Researcher: The target is photosystem II extrinsic protein U from Synechococcus elongatus.

Target sequence: LSLQSPLLAVAEAEIRNEADAQRIEAGGKLDLNNIGVRAFQQFPGMYPYLASKIVLGGPYDSVDDVLKLDLSDRQREVFEQYKENFTVTPPRDALNEGDDRINNGIYR

Starting binder: QEDERVELEYDDDFAEFLDEDFSLSPEADEFVYFLIRGELLSKRLVRLIKRQFREWKKRREAAAQ

Backbone model:
Amino acid sequence: LSLQSPLLAVAEAEIRNEADAQRIEAGGKLDLNNIGVRAFQQFPGMYPYLASKIVLGGPYDSVDDVLKLDLSDRQREVFEQYKENFTVTPPRDALNEGDDRINNGIYR
Amino acid sequence: QEDERVELEYDDDFAEFLDEDFSLSPEADEFVYFLIRGELLSKRLVRLIKRQFREWKKRREAAAQ
């Protein structure tokens, strides 16, 4: 049980930004269901608005489900440009409570 | 009081501005708070965003000539 992430969201929310950076540095893909919205800053044309739509529209069962969102033609084109950089895993409650996708404890 | 609920027009031009030009502003991080949490924006931030959007539109119109 303690091997699962604790359900206490505050500490795990603070770790999420570092976990997102670690995945990128290891050549891994960004997990649309669990990363912080600022991780999209590395993709020109996605931050802050498209990224916010993606975070708000989750969770997803596949990367292509993002295309079901109400995206403009430009937003769809930009997302498809970077689509291979993304993946999905089951959403983790500890990373998605309250404002964890934005407020990693920094703006409390 | 009505200023506390300032409306932003989210047409295609504004959406493009946000992600192509405003993205470079330090204020983009504060704006994402509003987009996801739905909190009210400060009057200063709204004025800044609207001014930057008008300037972006002027540059775009001039380039289209």

Modeller: Every structure and binding outcome here comes from prediction, not measurement.

Researcher: In the starting binder, our first reference, Leu18 rests on target Tyr49, and Ala28 grazes target Tyr47 and Pro48. Binder Asp19 meets target Gly45 and Tyr49 and hydrogen-bonds to the backbone of Tyr49 and Leu50. Do Leu18Thr, Asp19Val and Ala28Ile together weaken or strengthen the predicted grip?

Modeller: They weaken it greatly, leaving no reliable binding pose. Valine cannot make aspartate's side-chain hydrogen bonds, which may matter, but any of the three mutations could contribute.

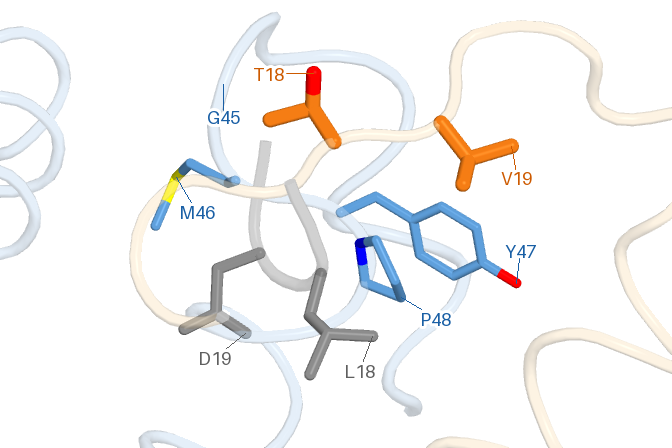
Asp19Val and Leu18Thr near target Gly45 to Pro48, with old side chains gray, new ones orange and target residues blue. These views use one predicted model apiece and draw its polar contacts as dashes; the text counts only contacts that most of the models share.

Researcher: Binder Ser23 only brushes target Tyr47 and Pro48. Could Ser23Leu give a tighter hold?

Modeller: No, a far looser hold is predicted, and the binder's placement becomes uncertain. As this is the only mutation, the position probably has little room for a bulky side chain.

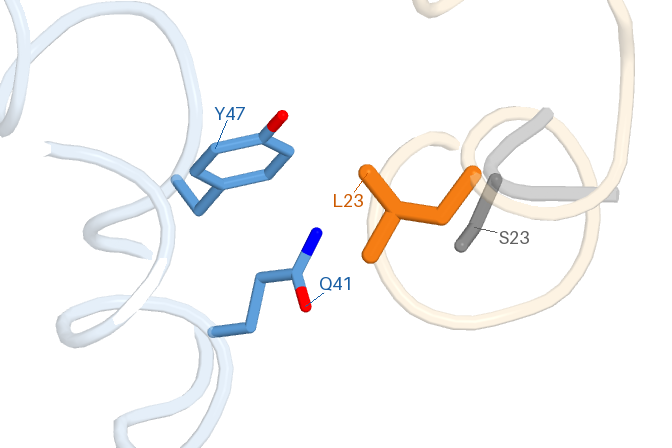
Ser23Leu with target Gln41 and Tyr47.

Researcher: Binder Tyr33 hydrogen-bonds to target Asn103 and lies against Tyr107. Is a variant combining Tyr33Trp with Leu18Phe and Ser23Phe better, worse or the same as the reference?

Modeller: Much worse in predicted binding, with no dependable pose. Phenylalanine at 23 fits the crowding explanation, though the other mutations may also hurt.

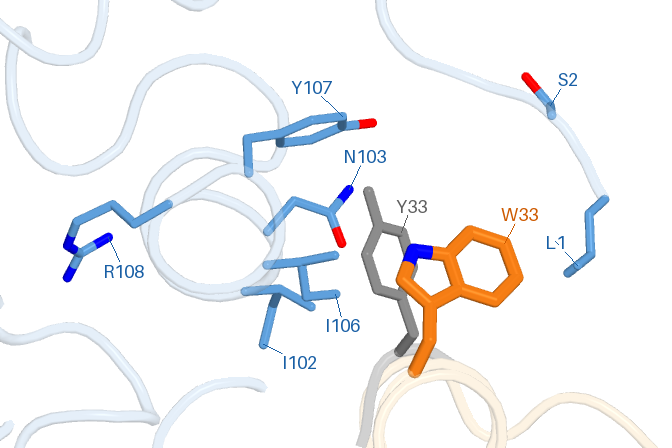
Tyr33Trp with target Ile102, Asn103 and Tyr107.

Researcher: Binder Tyr10 leans on target Tyr49, while binder Arg37 forms a salt bridge with target Asp99 and touches Ile102. Is binding better with Tyr10Ile, Asp19Met and Arg37His?

Modeller: No, it is predicted to be far worse, and no convincing complex emerges. Giving up Asp19's hydrogen bonds and Arg37's full positive charge is a plausible cause.

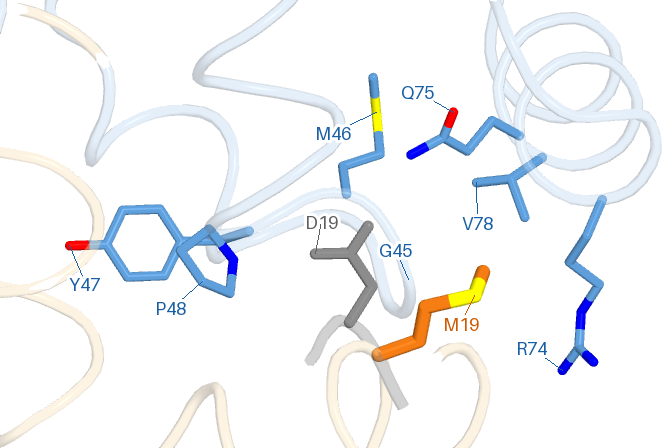
Asp19Met with target Gly45 to Pro48, Arg74 and Gln75.

Researcher: Tyr10Arg and Asp19Tyr replace two partners of target Tyr49, and Tyr33Trp replaces the partner of target Asn103. Does that combination weaken or strengthen the grip?

Modeller: It sharply weakens the modelled grip, and the new contacts cannot be trusted. A tyrosine ring probably cannot approach the target backbone as a small carboxylate does, but that effect is not isolated.

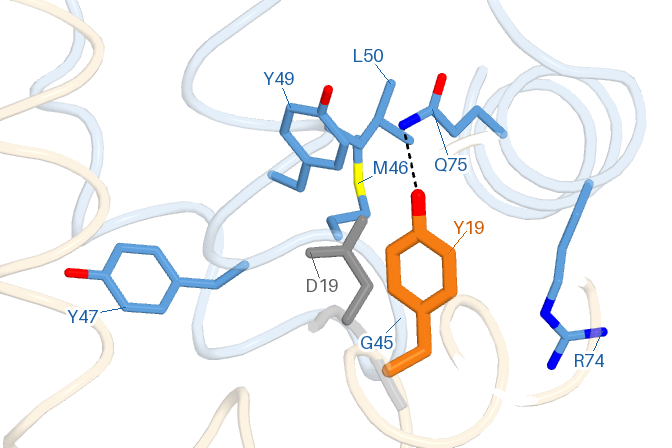
Asp19Tyr with target Gly45, Tyr49 and Leu50.

Researcher: Binder Glu20 lies against target Arg74 in a salt bridge. Could Glu20Tyr, with Tyr10Val and Ala28Leu, tighten the hold?

Modeller: No, the computed hold stays similar, so the reference stands. Val10 still touches target Tyr49, Tyr20 switches to target Pro44 and Gly45, and Leu28 settles against target Tyr47 and Pro48. Elsewhere, binder Asp12 gains a hydrogen bond to target Ser72, binder Asp29 loses one to target Tyr47, and binder Arg60 approaches the like-charged target Arg74. Gains and losses seem to cancel.

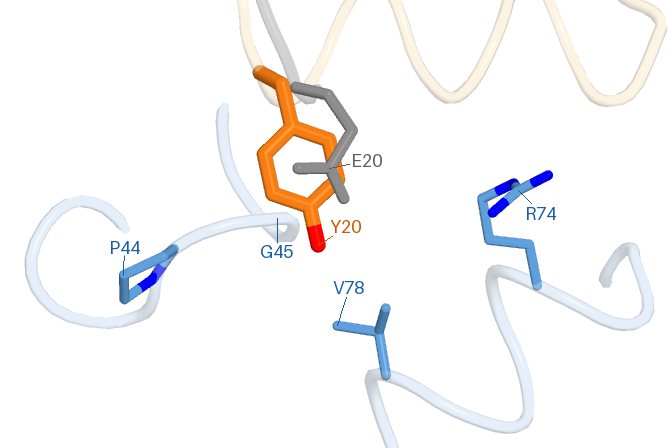
Glu20Tyr with target Pro44, Gly45 and Arg74.

Researcher: Binder Glu16 also touches target Arg74. Does the design bind better with Glu16Asp, Asp19Met and Arg37Asp?

Modeller: No, predicted binding is far worse, without a well-defined pose. Asp19 is gone again, and an acid at 37 might repel target Asp99.

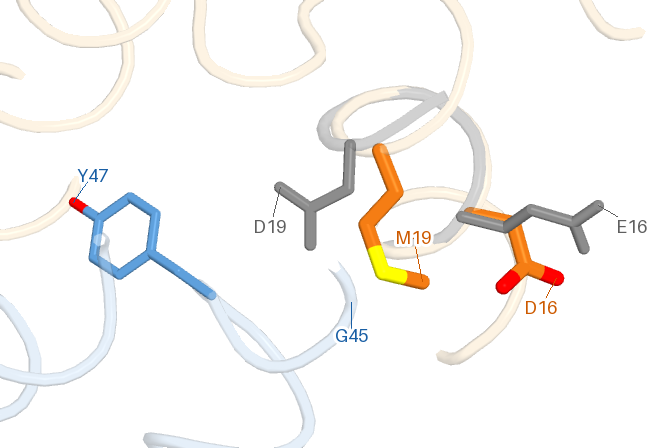
Asp19Met and Glu16Asp with target Gly45 and Tyr47.

Researcher: Binder Asp12 grazes target Ser72. On the binder's second helix, Leu35 contacts target Tyr49 and Ser52, and Ile36 nestles among target Val37, Ser52, Val55, Leu56 and Ile102. Is the Asp12Glu, Leu35Arg and Ile36Leu variant better, worse or the same?

Modeller: Better in predicted binding, and it becomes the reference. Arg35 keeps the Tyr49 contact and hydrogen-bonds to Ser52, while Leu36 meets the same largely hydrophobic patch as isoleucine. Glu12 sits near target Asp73, a potentially repulsive pairing. Arginine's long stem and polar tip may explain the gain, or leucine may fit better; this variant cannot separate them.

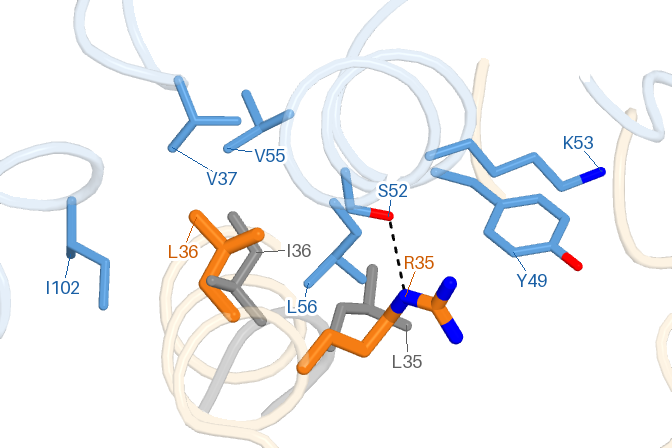
Ile36Leu and Leu35Arg with target Val37, Tyr49, Ser52, Val55, Leu56 and Ile102.

Researcher: In this reference, binder Ser23 hydrogen-bonds to the backbone of target Tyr47, while binder Phe34 and Lys58 make no lasting target contact. Do Ser23Ala, Phe34Tyr and Lys58Arg weaken or strengthen the grip?

Modeller: They slightly strengthen the predicted grip, and all three carry forward. Ala23 just brushes target Tyr47 and Pro48, and Tyr34 and Arg58 stay out of steady contact. The contacts do not explain the gain, but they suggest that smallness matters more at 23 than a hydroxyl.

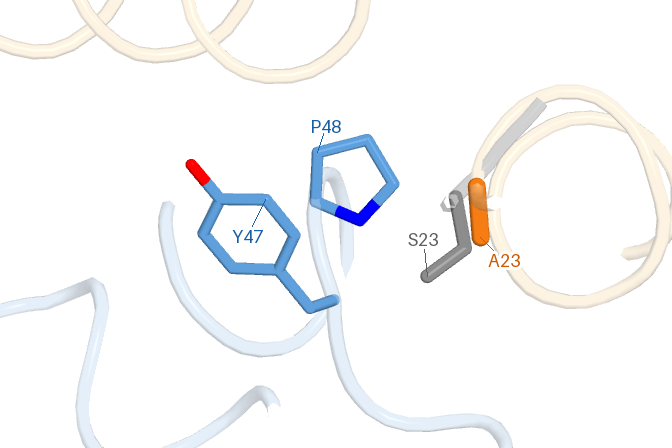
Ser23Ala with target Tyr47 and Pro48.

Researcher: Binder Phe22 rests on target Pro48, Glu12 is near target Asp73, and Leu36 occupies the hydrophobic patch. Could Glu12Lys, Phe22Asn and Leu36Phe give a tighter hold?

Modeller: No, the expected hold is far looser, with no credible placement. Asparagine may sacrifice the ring's contact with proline, and phenylalanine may overfill the patch, outweighing any relief of charge repulsion.

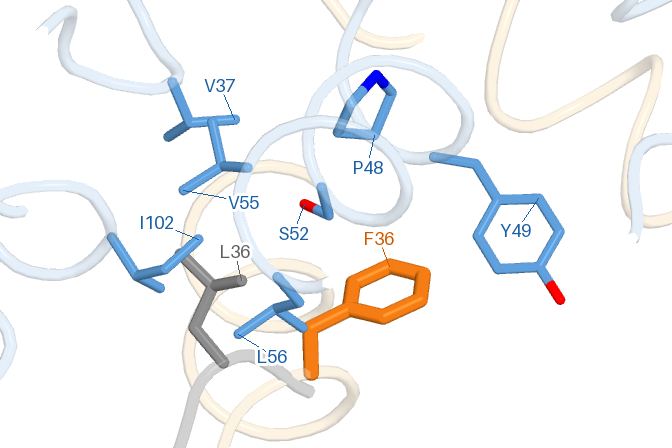
Leu36Phe with target Val37, Ser52, Val55, Leu56 and Ile102.

Researcher: Binder Tyr10, Asp19 and Arg35 all touch target Tyr49, and Arg35 also bonds to target Ser52. How does the Tyr10Ile, Asp19Phe and Arg35Gln variant compare with the reference?

Modeller: Its computed binding is far worse, and its pose is unresolved. Every Asp19 replacement has fared this way, which points to its bonds with the target backbone, although other mutations always accompany it.

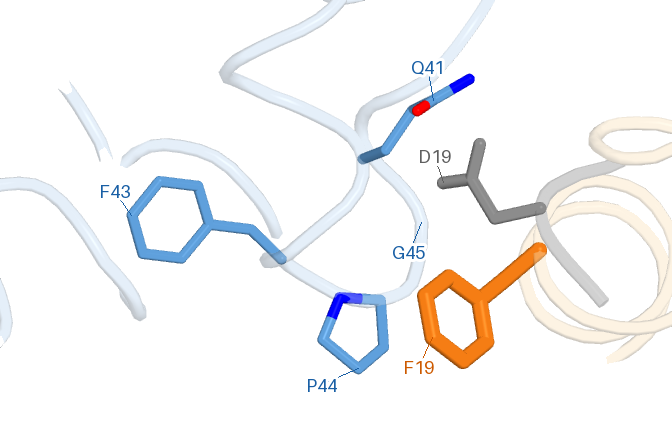
Asp19Phe with target Gln41, Phe43, Pro44 and Gly45.

Researcher: Binder Arg37 still pairs with target Asp99 and contacts Ile102. Is binding better with Arg37Asn alone?

Modeller: No, predicted binding is probably worse, so Arg37 stays. Asn37 hardly reaches either partner, and binder Asp29 loses a hydrogen bond to target Gln41. Binder Glu7, Leu8 and Glu9 gain backbone hydrogen bonds to target Tyr49, but these apparently do not repay the lost salt bridge.

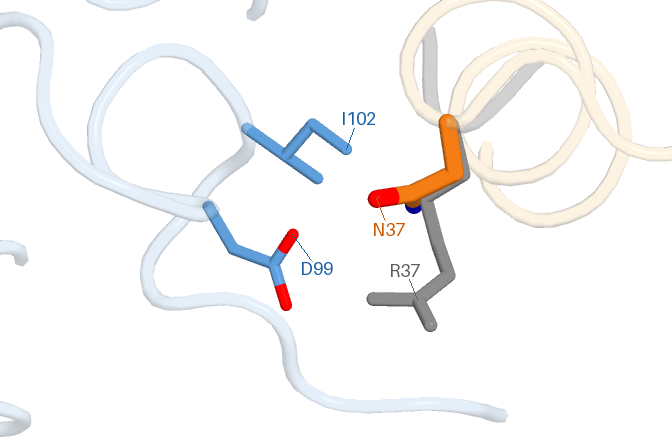
Arg37Asn with target Asp99 and Ile102.

Researcher: Phe14, on the binder's first helix, has no persistent target contact. Does Phe14Met weaken or strengthen the grip?

Modeller: It strengthens the predicted grip and joins the reference. Met14 makes no steady target contact either, so the contacts offer no explanation. An effect on the binder's own packing is possible.

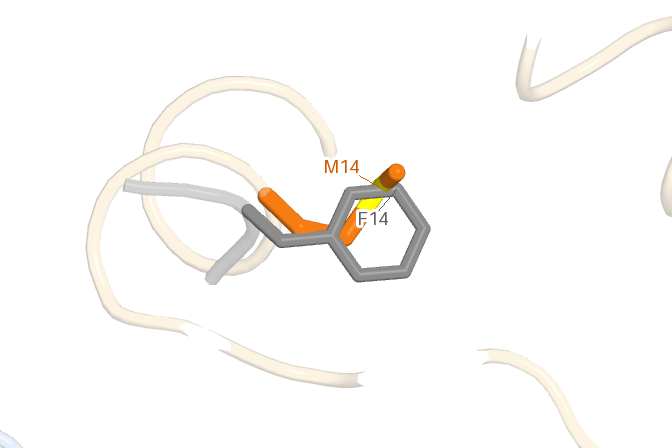
Phe14Met, with no target residue close enough to be drawn.

Researcher: Binder Tyr10 touches target Tyr49, Ala28 now sits against target Pro48, and Val32 meets target Val37, Tyr47 and Pro48. Could Tyr10Phe, Ala28Ile and Val32Phe tighten the hold?

Modeller: No, the modelled hold is far looser, with no trustworthy pose. Crowding at 32 is plausible, since an earlier variant tolerates Val10 and Leu28. However, isoleucine branches closer to the backbone than leucine and could also be unwelcome at 28.

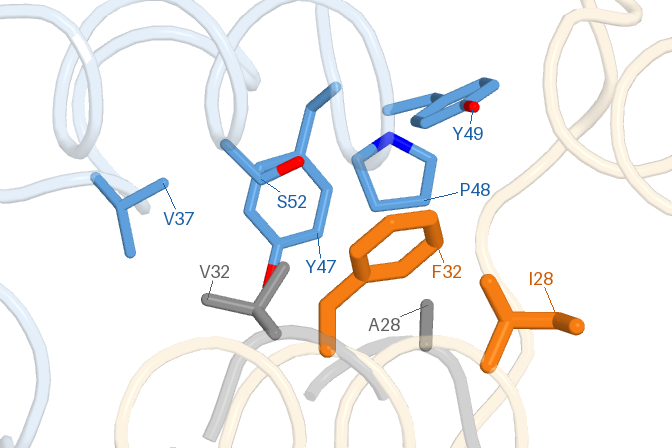
Val32Phe and Ala28Ile with target Val37, Tyr47 and Pro48.

Researcher: Which design ranks highest overall?

Modeller: The one carrying Asp12Glu, Phe14Met, Ser23Ala, Phe34Tyr, Leu35Arg, Ile36Leu and Lys58Arg. It is predicted to bind far better than the start, with a confidently modelled interface.

Its sequence: QEDERVELEYDEDMAEFLDEDFALSPEADEFVYYRLRGELLSKRLVRLIKRQFREWKRRREAAAQ

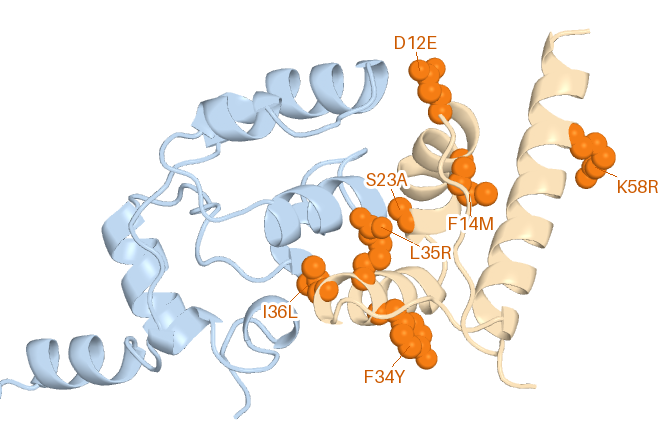
The final complex, with the target pale blue, the binder pale orange and side chains that differ from the start as orange spheres.

Researcher: What does this target want from a binder?

Modeller: The predictions favor surrounding target Pro48 and Tyr49 with nonpolar and aromatic side chains, here binder Tyr10, Ala15, Leu18, Phe22, Ala28, Phe31 and Val32, while Asp19 hydrogen-bonds to the target backbone. They favor an aliphatic residue such as Leu36 in the hydrophobic patch, alongside Arg35 reaching target Ser52, and methionine at 14 for unclear reasons.

Complementary charges complete the interface: binder Arg37 with target Asp99, binder Asp29 with target Arg38, and binder Glu20 with target Arg74, though that last pair appears replaceable.

The predictions argue against bulk at binder position 23 and, less firmly, against losing Arg37. Replacing Asp19, or putting phenylalanine at 32 or 36 or tryptophan at 33, also looks risky, although that evidence comes only from combined mutations.